# Designing a minibinder against a HicA family toxin

This site on a type II toxin-antitoxin HicA family toxin from Verrucomicrobiota poses a problem of mixed chemistry. Nonpolar prolines and isoleucines lie among arginines, glutamines and a lysine, so a partner has to cover hydrocarbon while accommodating charged and polar neighbors. Every structure and binding effect described here is computed rather than measured.

Target sequence: MPKPISRRELIRRLKLLGWSGPYGGGKHMNMVNSQGRPIPIPNPHGGDIDWSLTKRILQQAGIDPNEWDKLA

Starting binder, 84 residues: GPPKELTEEEEDAMWEDVIKREIQFAIENGLTAEEALDAIDILIKYFQGDPDPEDEEDEKAYKRYMKKARELIKEAVEKGLLKQ

Here is the predicted structure of the unmutated complex.
């Protein structure tokens, strides 16, 4: 099971996969793909983002978990 | 690229899309309506944190999203795509 990652690391990998942002802040942070589709970005209170939440973000973004793992 | 904060309408549309994708996942994985609704509730709270009772707009948005989720889940059950 992949280790938890920071919000900063989540954003870094999303950028490598063509997502722009982040935009907004706090509870209203999002990132946008090249087609203009936004996804919400978690607002953790200082904690890392566990794999269960990351996996759901990948599903929302349409990202293959295997390709995601290669960016670690 | 132009930095753009979503309007309230655009943010609601984003969350409706998120909810629809979660319902589709629930359909594909044979979840019940109750399980789908719980998963959506947990997801919204992971993304935004628990709704702040002192922030009236935060509470209204959360309630709006959960109402939409219940409506879409009810439709999926009526169509035979989800179990009760």
């Amino acid at each position: 099971m992949p280790k938890p990652i920071s919000r900063r690391e989540l954003i870094r990998r999303l950028k490598l996969l063509g997502w722009s942002g982040p935009y907004g802040g706090g509870k209203h942070m999002n990132m946008v793909n090249s087609q203009g589709r936004p996804i919400p970005i978690p607002n953790p209170h200082g904690g890392d983002i566990d794999w269960s939440l990351t996996k759901r973000i990948l599903q929302q973004a349409g990202i293959d978990p295997n390709e995601w793992d290669k960016l670690a | 690229g132009p930095p753009k904060e979503l309007t309230e309408e655009e943010e609601d549309a984003m969350w409706e899309d998120v909810i629809k994708r979660e319902i589709q996942f629930a359909i594909e994985n044979g979840l019940t309506a109750e399980e789908a609704l719980d998963a959506i509730d947990i997801l919204i709270k992971y993304f935004q944190g628990d709704p702040d009772p002192e922030d009236e707009e935060d509470e209204k948005a959360y309630k709006r999203y959960m109402k939409k989720a219940r409506e879409l889940i009810k439709e999926a059950v009526e169509k035979g795509l989800l179990k009760q």

Swaps are always in the binder, and each variant is made from and compared with the template, the best design so far.

1. D17R reverses the charge of Asp17 in helix 1, which grazes the target's Arg37. The swap is predicted to be neutral and is not kept. Arg17 hydrogen-bonds to the backbone of target Pro38 but lies against Arg37, so repulsion may cancel the gain.

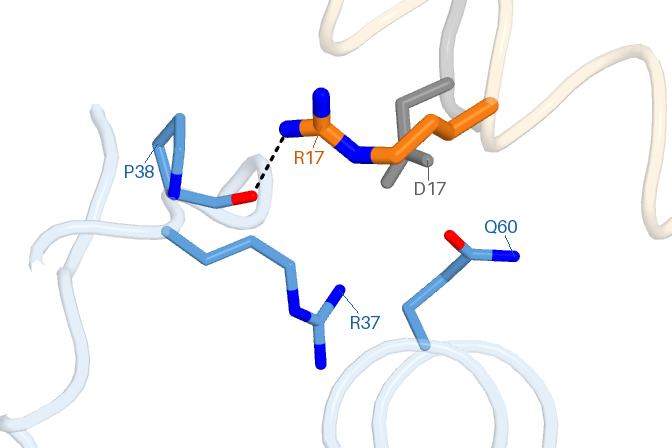
D17R near target Arg37, Pro38 and Gln60, with the old side chain gray, the new one orange and target residues blue. Dashes in these pictures mark polar contacts in a single prediction; a bond that most other predictions lack is treated as absent in the text.

2. E5K, V18E and F47W come together. Loop residue Glu5 skims target Gly24, Val18 in helix 1 rests on target Pro40 and Gln60, and Phe47 in helix 2 covers target Pro40, Ile41 and Ile57 while sharing a backbone hydrogen bond with Asn43. Computed binding goes down sharply, and the template stays. No reliable pose emerges. Charge or extra bulk beside Pro40 could be responsible, but the swaps cannot be separated.

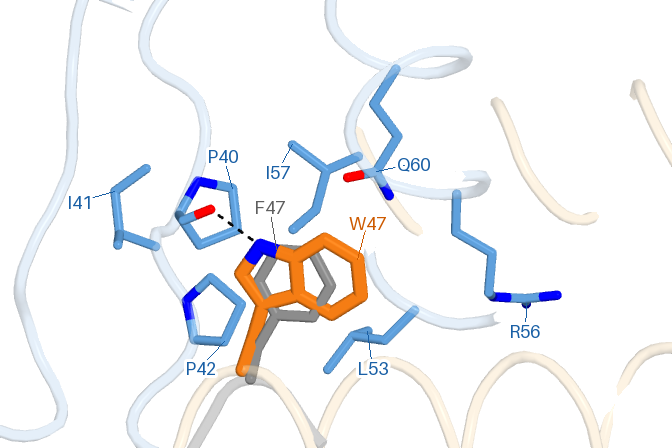
F47W amid target Pro40, Ile41, Ile57 and their neighbors.

3. K4Y replaces a loop lysine in marginal contact with target Tyr23. The variant comes out level in the prediction and is set aside. Tyr4 is just as peripheral, which probably explains the tie.

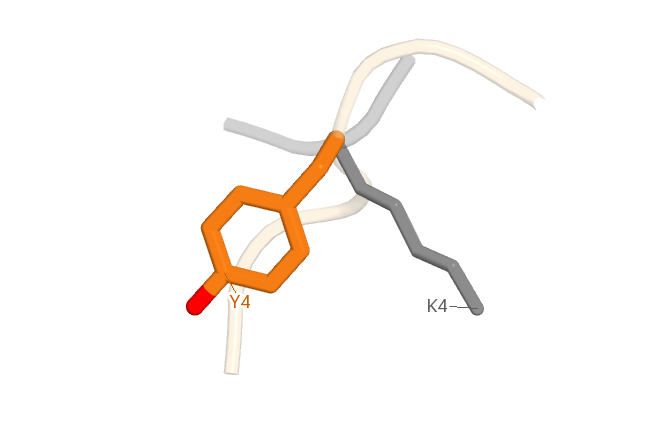
K4Y, with no target residue close enough to draw.

4. D17Y puts a ring where Asp17 brushes target Arg37. This is predicted to be deleterious, so Asp17 stays. Tyr17 lies against target Arg37 and Gln60, while the binder's Arg21 and Glu22 both lose Gln60. The ring may displace more useful contacts than it makes.

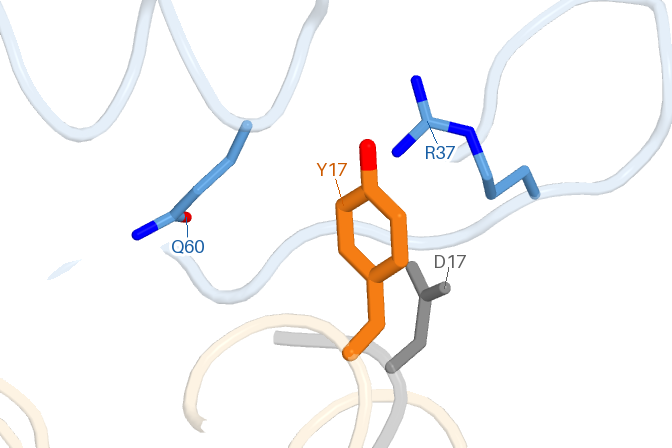
D17Y beside target Arg37 and Gln60.

5. E11M, F47V and Q48S span two helices. Glu11 in helix 1 hydrogen-bonds to target His28; in helix 2, Phe47 covers target Pro40, Ile41 and Ile57, and Gln48 leans on target Lys27. Computed binding goes up, and this becomes the template. Met11 rests against His28, Val47 touches target Pro40 and Pro42 while keeping the backbone bond to Asn43, and the Ser48 backbone hydrogen-bonds to Lys27. Smaller side chains may seat helix 2 more comfortably, though no single swap can take the credit.

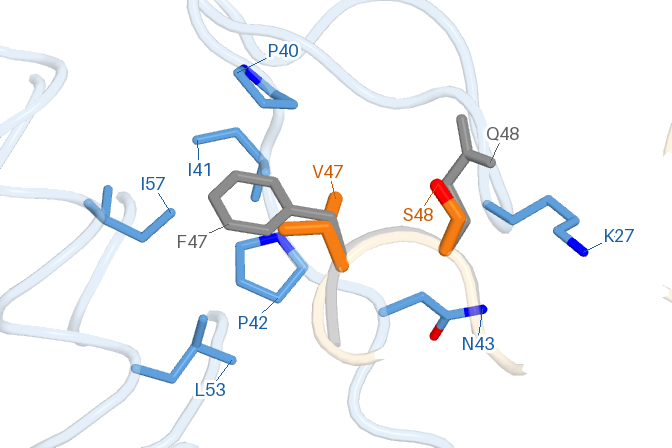
F47V and Q48S near target Lys27, Pro40, Pro42 and Asn43.

6. V18S introduces a hydroxyl where Val18 nestles against target Pro40 and Gln60. The variant comes out far behind in the prediction and is dropped. Ser18 still reaches Pro40 and adds a hydrogen bond to Gln60, apparently poor compensation for valine's nonpolar surface.

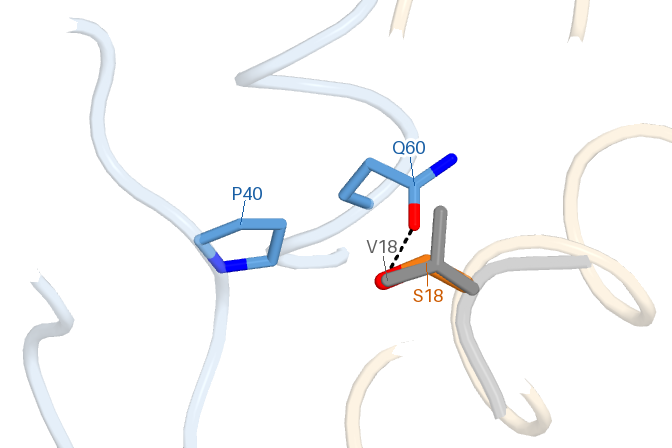
V18S with target Pro40 and Gln60.

7. E22W replaces the helix 1 glutamate that forms a salt bridge with target Arg56 and a hydrogen bond with Gln60. Computed binding goes down steeply, so Glu22 is retained. Trp22 touches Arg56 but makes neither polar interaction, the likely source of the loss.

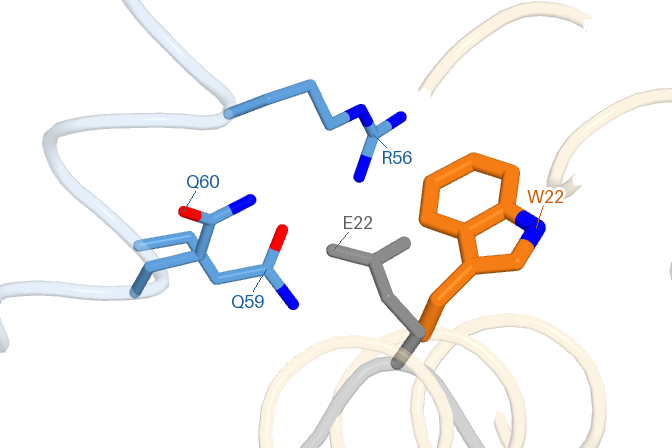
E22W beside target Arg56, Gln59 and Gln60.

8. F25L trims the helix 1 phenylalanine lying against target Gln59. The swap is predicted to be beneficial and joins the template. Leu25 touches the same glutamine, so the contacts do not explain the gain.

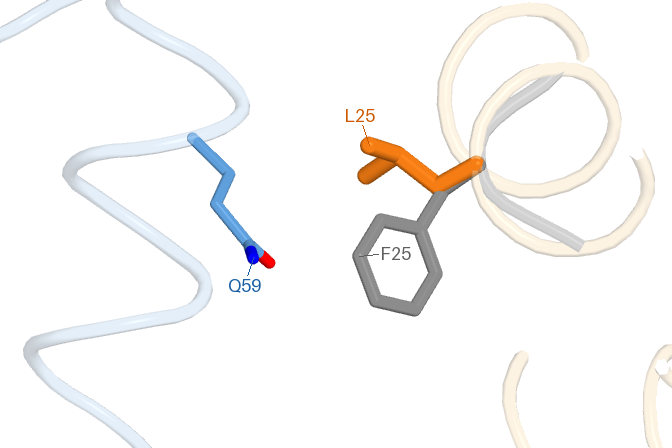
F25L next to target Gln59.

9. D17R is now made on the updated template, where Asp17 still only grazes target Arg37. It is predicted to be strongly deleterious and is discarded. Arg17 meets Arg37 without the hydrogen bond to target Pro38 seen in variant 1, perhaps leaving the pairing of positive side chains uncompensated. The same swap can fare differently as its background changes.

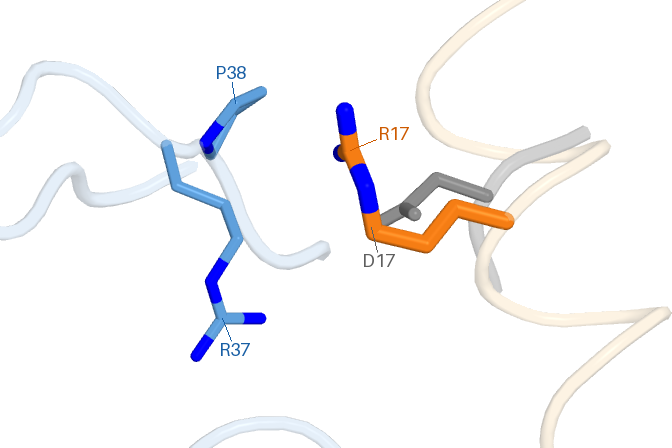
D17R with target Arg37 and Pro38.

10. Y46A removes the helix 2 aromatic ring at a position touching target Leu53. The variant comes out ahead in the prediction and becomes the template. Ala46 still reaches Leu53, suggesting that a methyl group suffices, although the contacts do not show why it does better.

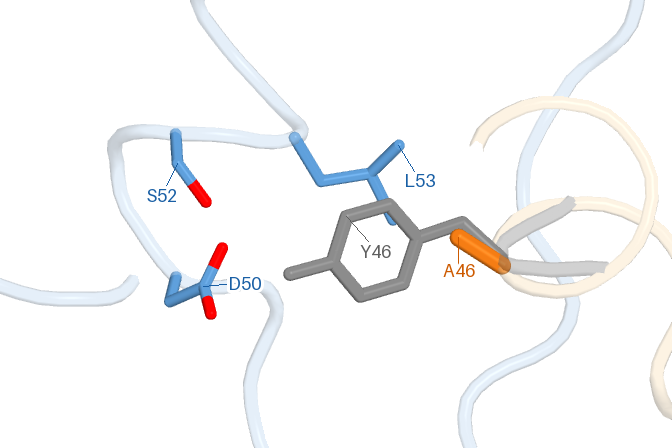
Y46A near target Asp50, Ser52 and Leu53.

11. V18S is applied to this template, with Val18 still against target Pro40 and Gln60. Computed binding again goes far down, and valine stays. Ser18 hydrogen-bonds to Gln60 but now loses Pro40 altogether. Two backgrounds thus point to a need for nonpolar bulk here.

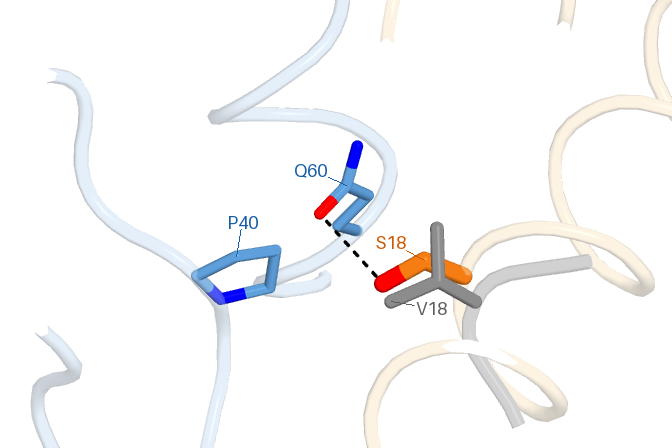
V18S beside target Pro40 and Gln60.

12. A39N enlarges a helix 2 alanine whose backbone hydrogen-bonds to target Arg56. Computed binding hardly moves, and the template is unchanged. Asn39 keeps that bond, which presumably depends little on whether the side chain is alanine or asparagine.

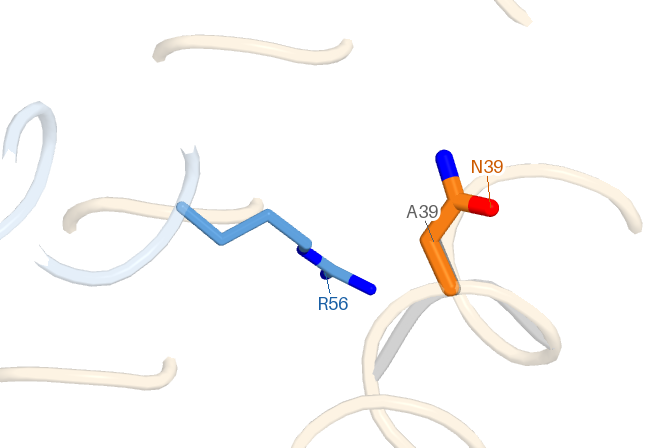
A39N with target Arg56.

13. P3E alters the loop proline resting on target Tyr23. The prediction is neutral, so Pro3 remains. Glu3 finds no stable partner, implying that this outlying contact contributes little.

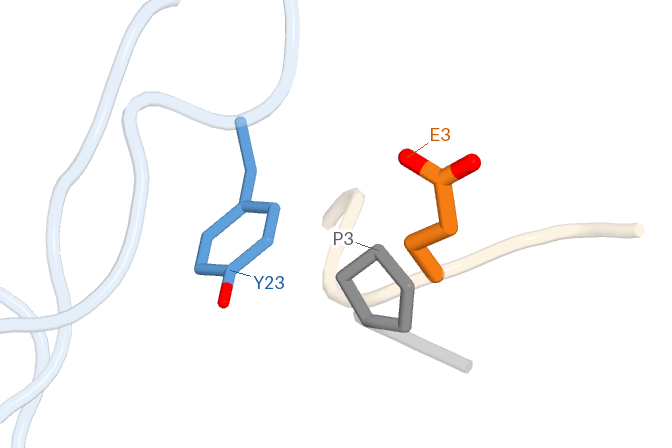
P3E near target Tyr23.

14. R21K keeps the positive charge where Arg21 in helix 1 lies against target Arg37 and Gln60. The variant comes out behind in the prediction and is not kept. Lys21 retains Gln60 and remains near the like charge of Arg37, but no longer packs against it. Binder Val18 and Val47 also lose their backbone bonds to the target. Arginine's flat guanidinium group may offer packing that lysine cannot.

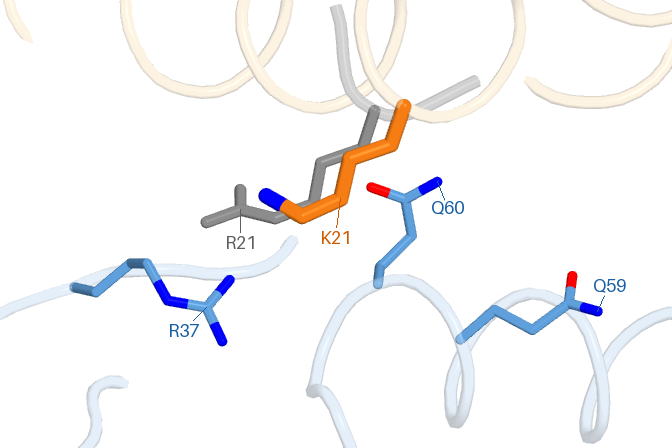
R21K among target Arg37, Gln59 and Gln60.

15. M11E restores the original helix 1 glutamate where Met11 touches target His28. It is predicted to be neutral, and Met11 stays. Binder Glu11 and Trp15 now hydrogen-bond to His28, while Val47 gains contact with that histidine but loses target Pro42 and Asn43. These changes may balance, and the tie hints that variant 5 owed more to its helix 2 swaps.

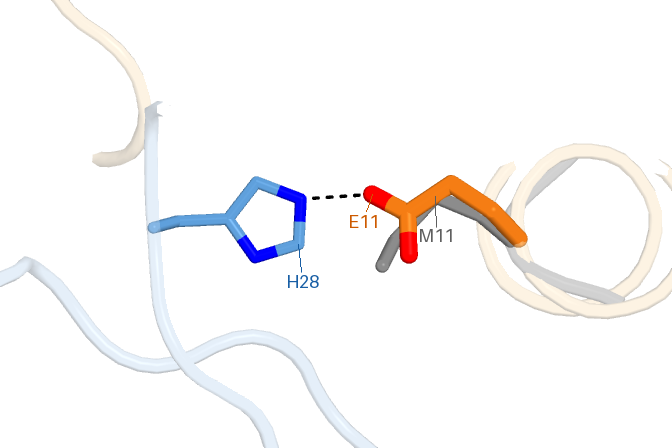
M11E beside target His28.

16. M14E, L43D and G49F are combined. Met14 in helix 1 stretches over target Pro38, Ile39 and Pro40, Leu43 in helix 2 leans on target Arg56, and loop residue Gly49 has no lasting contact. The variant comes out far behind in the prediction and is rejected. It has no dependable pose to inspect. Placing carboxylates at packing positions is a plausible cause, but no swap is tested alone.

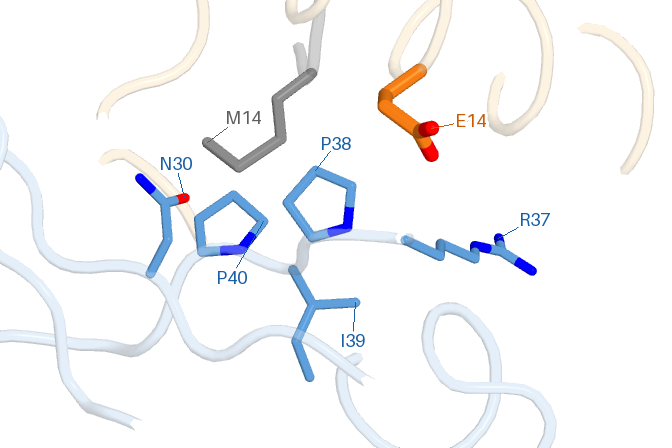
M14E near target Asn30, Arg37, Pro38, Ile39 and Pro40.

The best design is variant 10, carrying E11M, F25L, Y46A, F47V and Q48S. Its predicted binding is far better than that of the start, and its interface is modelled with confidence.

Final sequence: GPPKELTEEEMDAMWEDVIKREIQLAIENGLTAEEALDAIDILIKAVSGDPDPEDEEDEKAYKRYMKKARELIKEAVEKGLLKQ

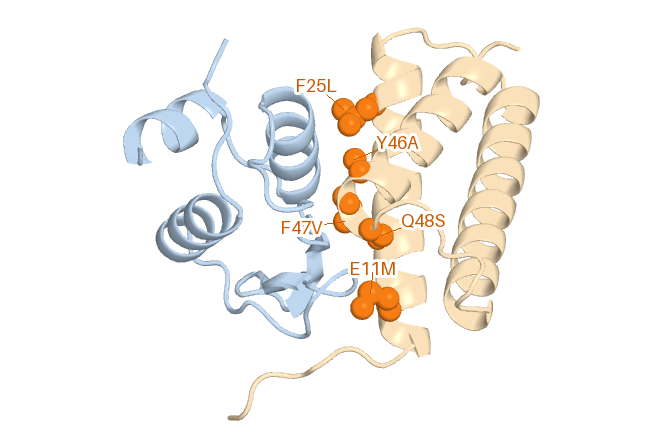
The final complex, with the target pale blue, the binder pale orange and side chains that differ from the start as orange spheres.

The predictions favor a binder that lays nonpolar side chains over the target's strand from Pro38 to Pro40. Binder Met14, Trp15, Val18 and Val47 do this, with the clearest evidence for Val18. Alongside them, a carboxylate at binder position 22 pairs with target Arg56 and Gln60, and arginine is preferred to lysine at 21. Backbone hydrogen bonds to target Lys27, Asn43 and Arg56, and an untested salt bridge from binder Asp58 to Lys27, round out the modelled interface.

Smaller side chains are favored over the original aromatics at binder positions 25 (leucine) and 46 (alanine), while Val47 and Ser48 are supported only in combination. Positions 3, 4, 11 and 39 tolerate the swaps tried. The predictions argue against serine at 18, tryptophan at 22, tyrosine or arginine at 17 and, more tentatively, acidic residues at the packing positions 14, 18 and 43.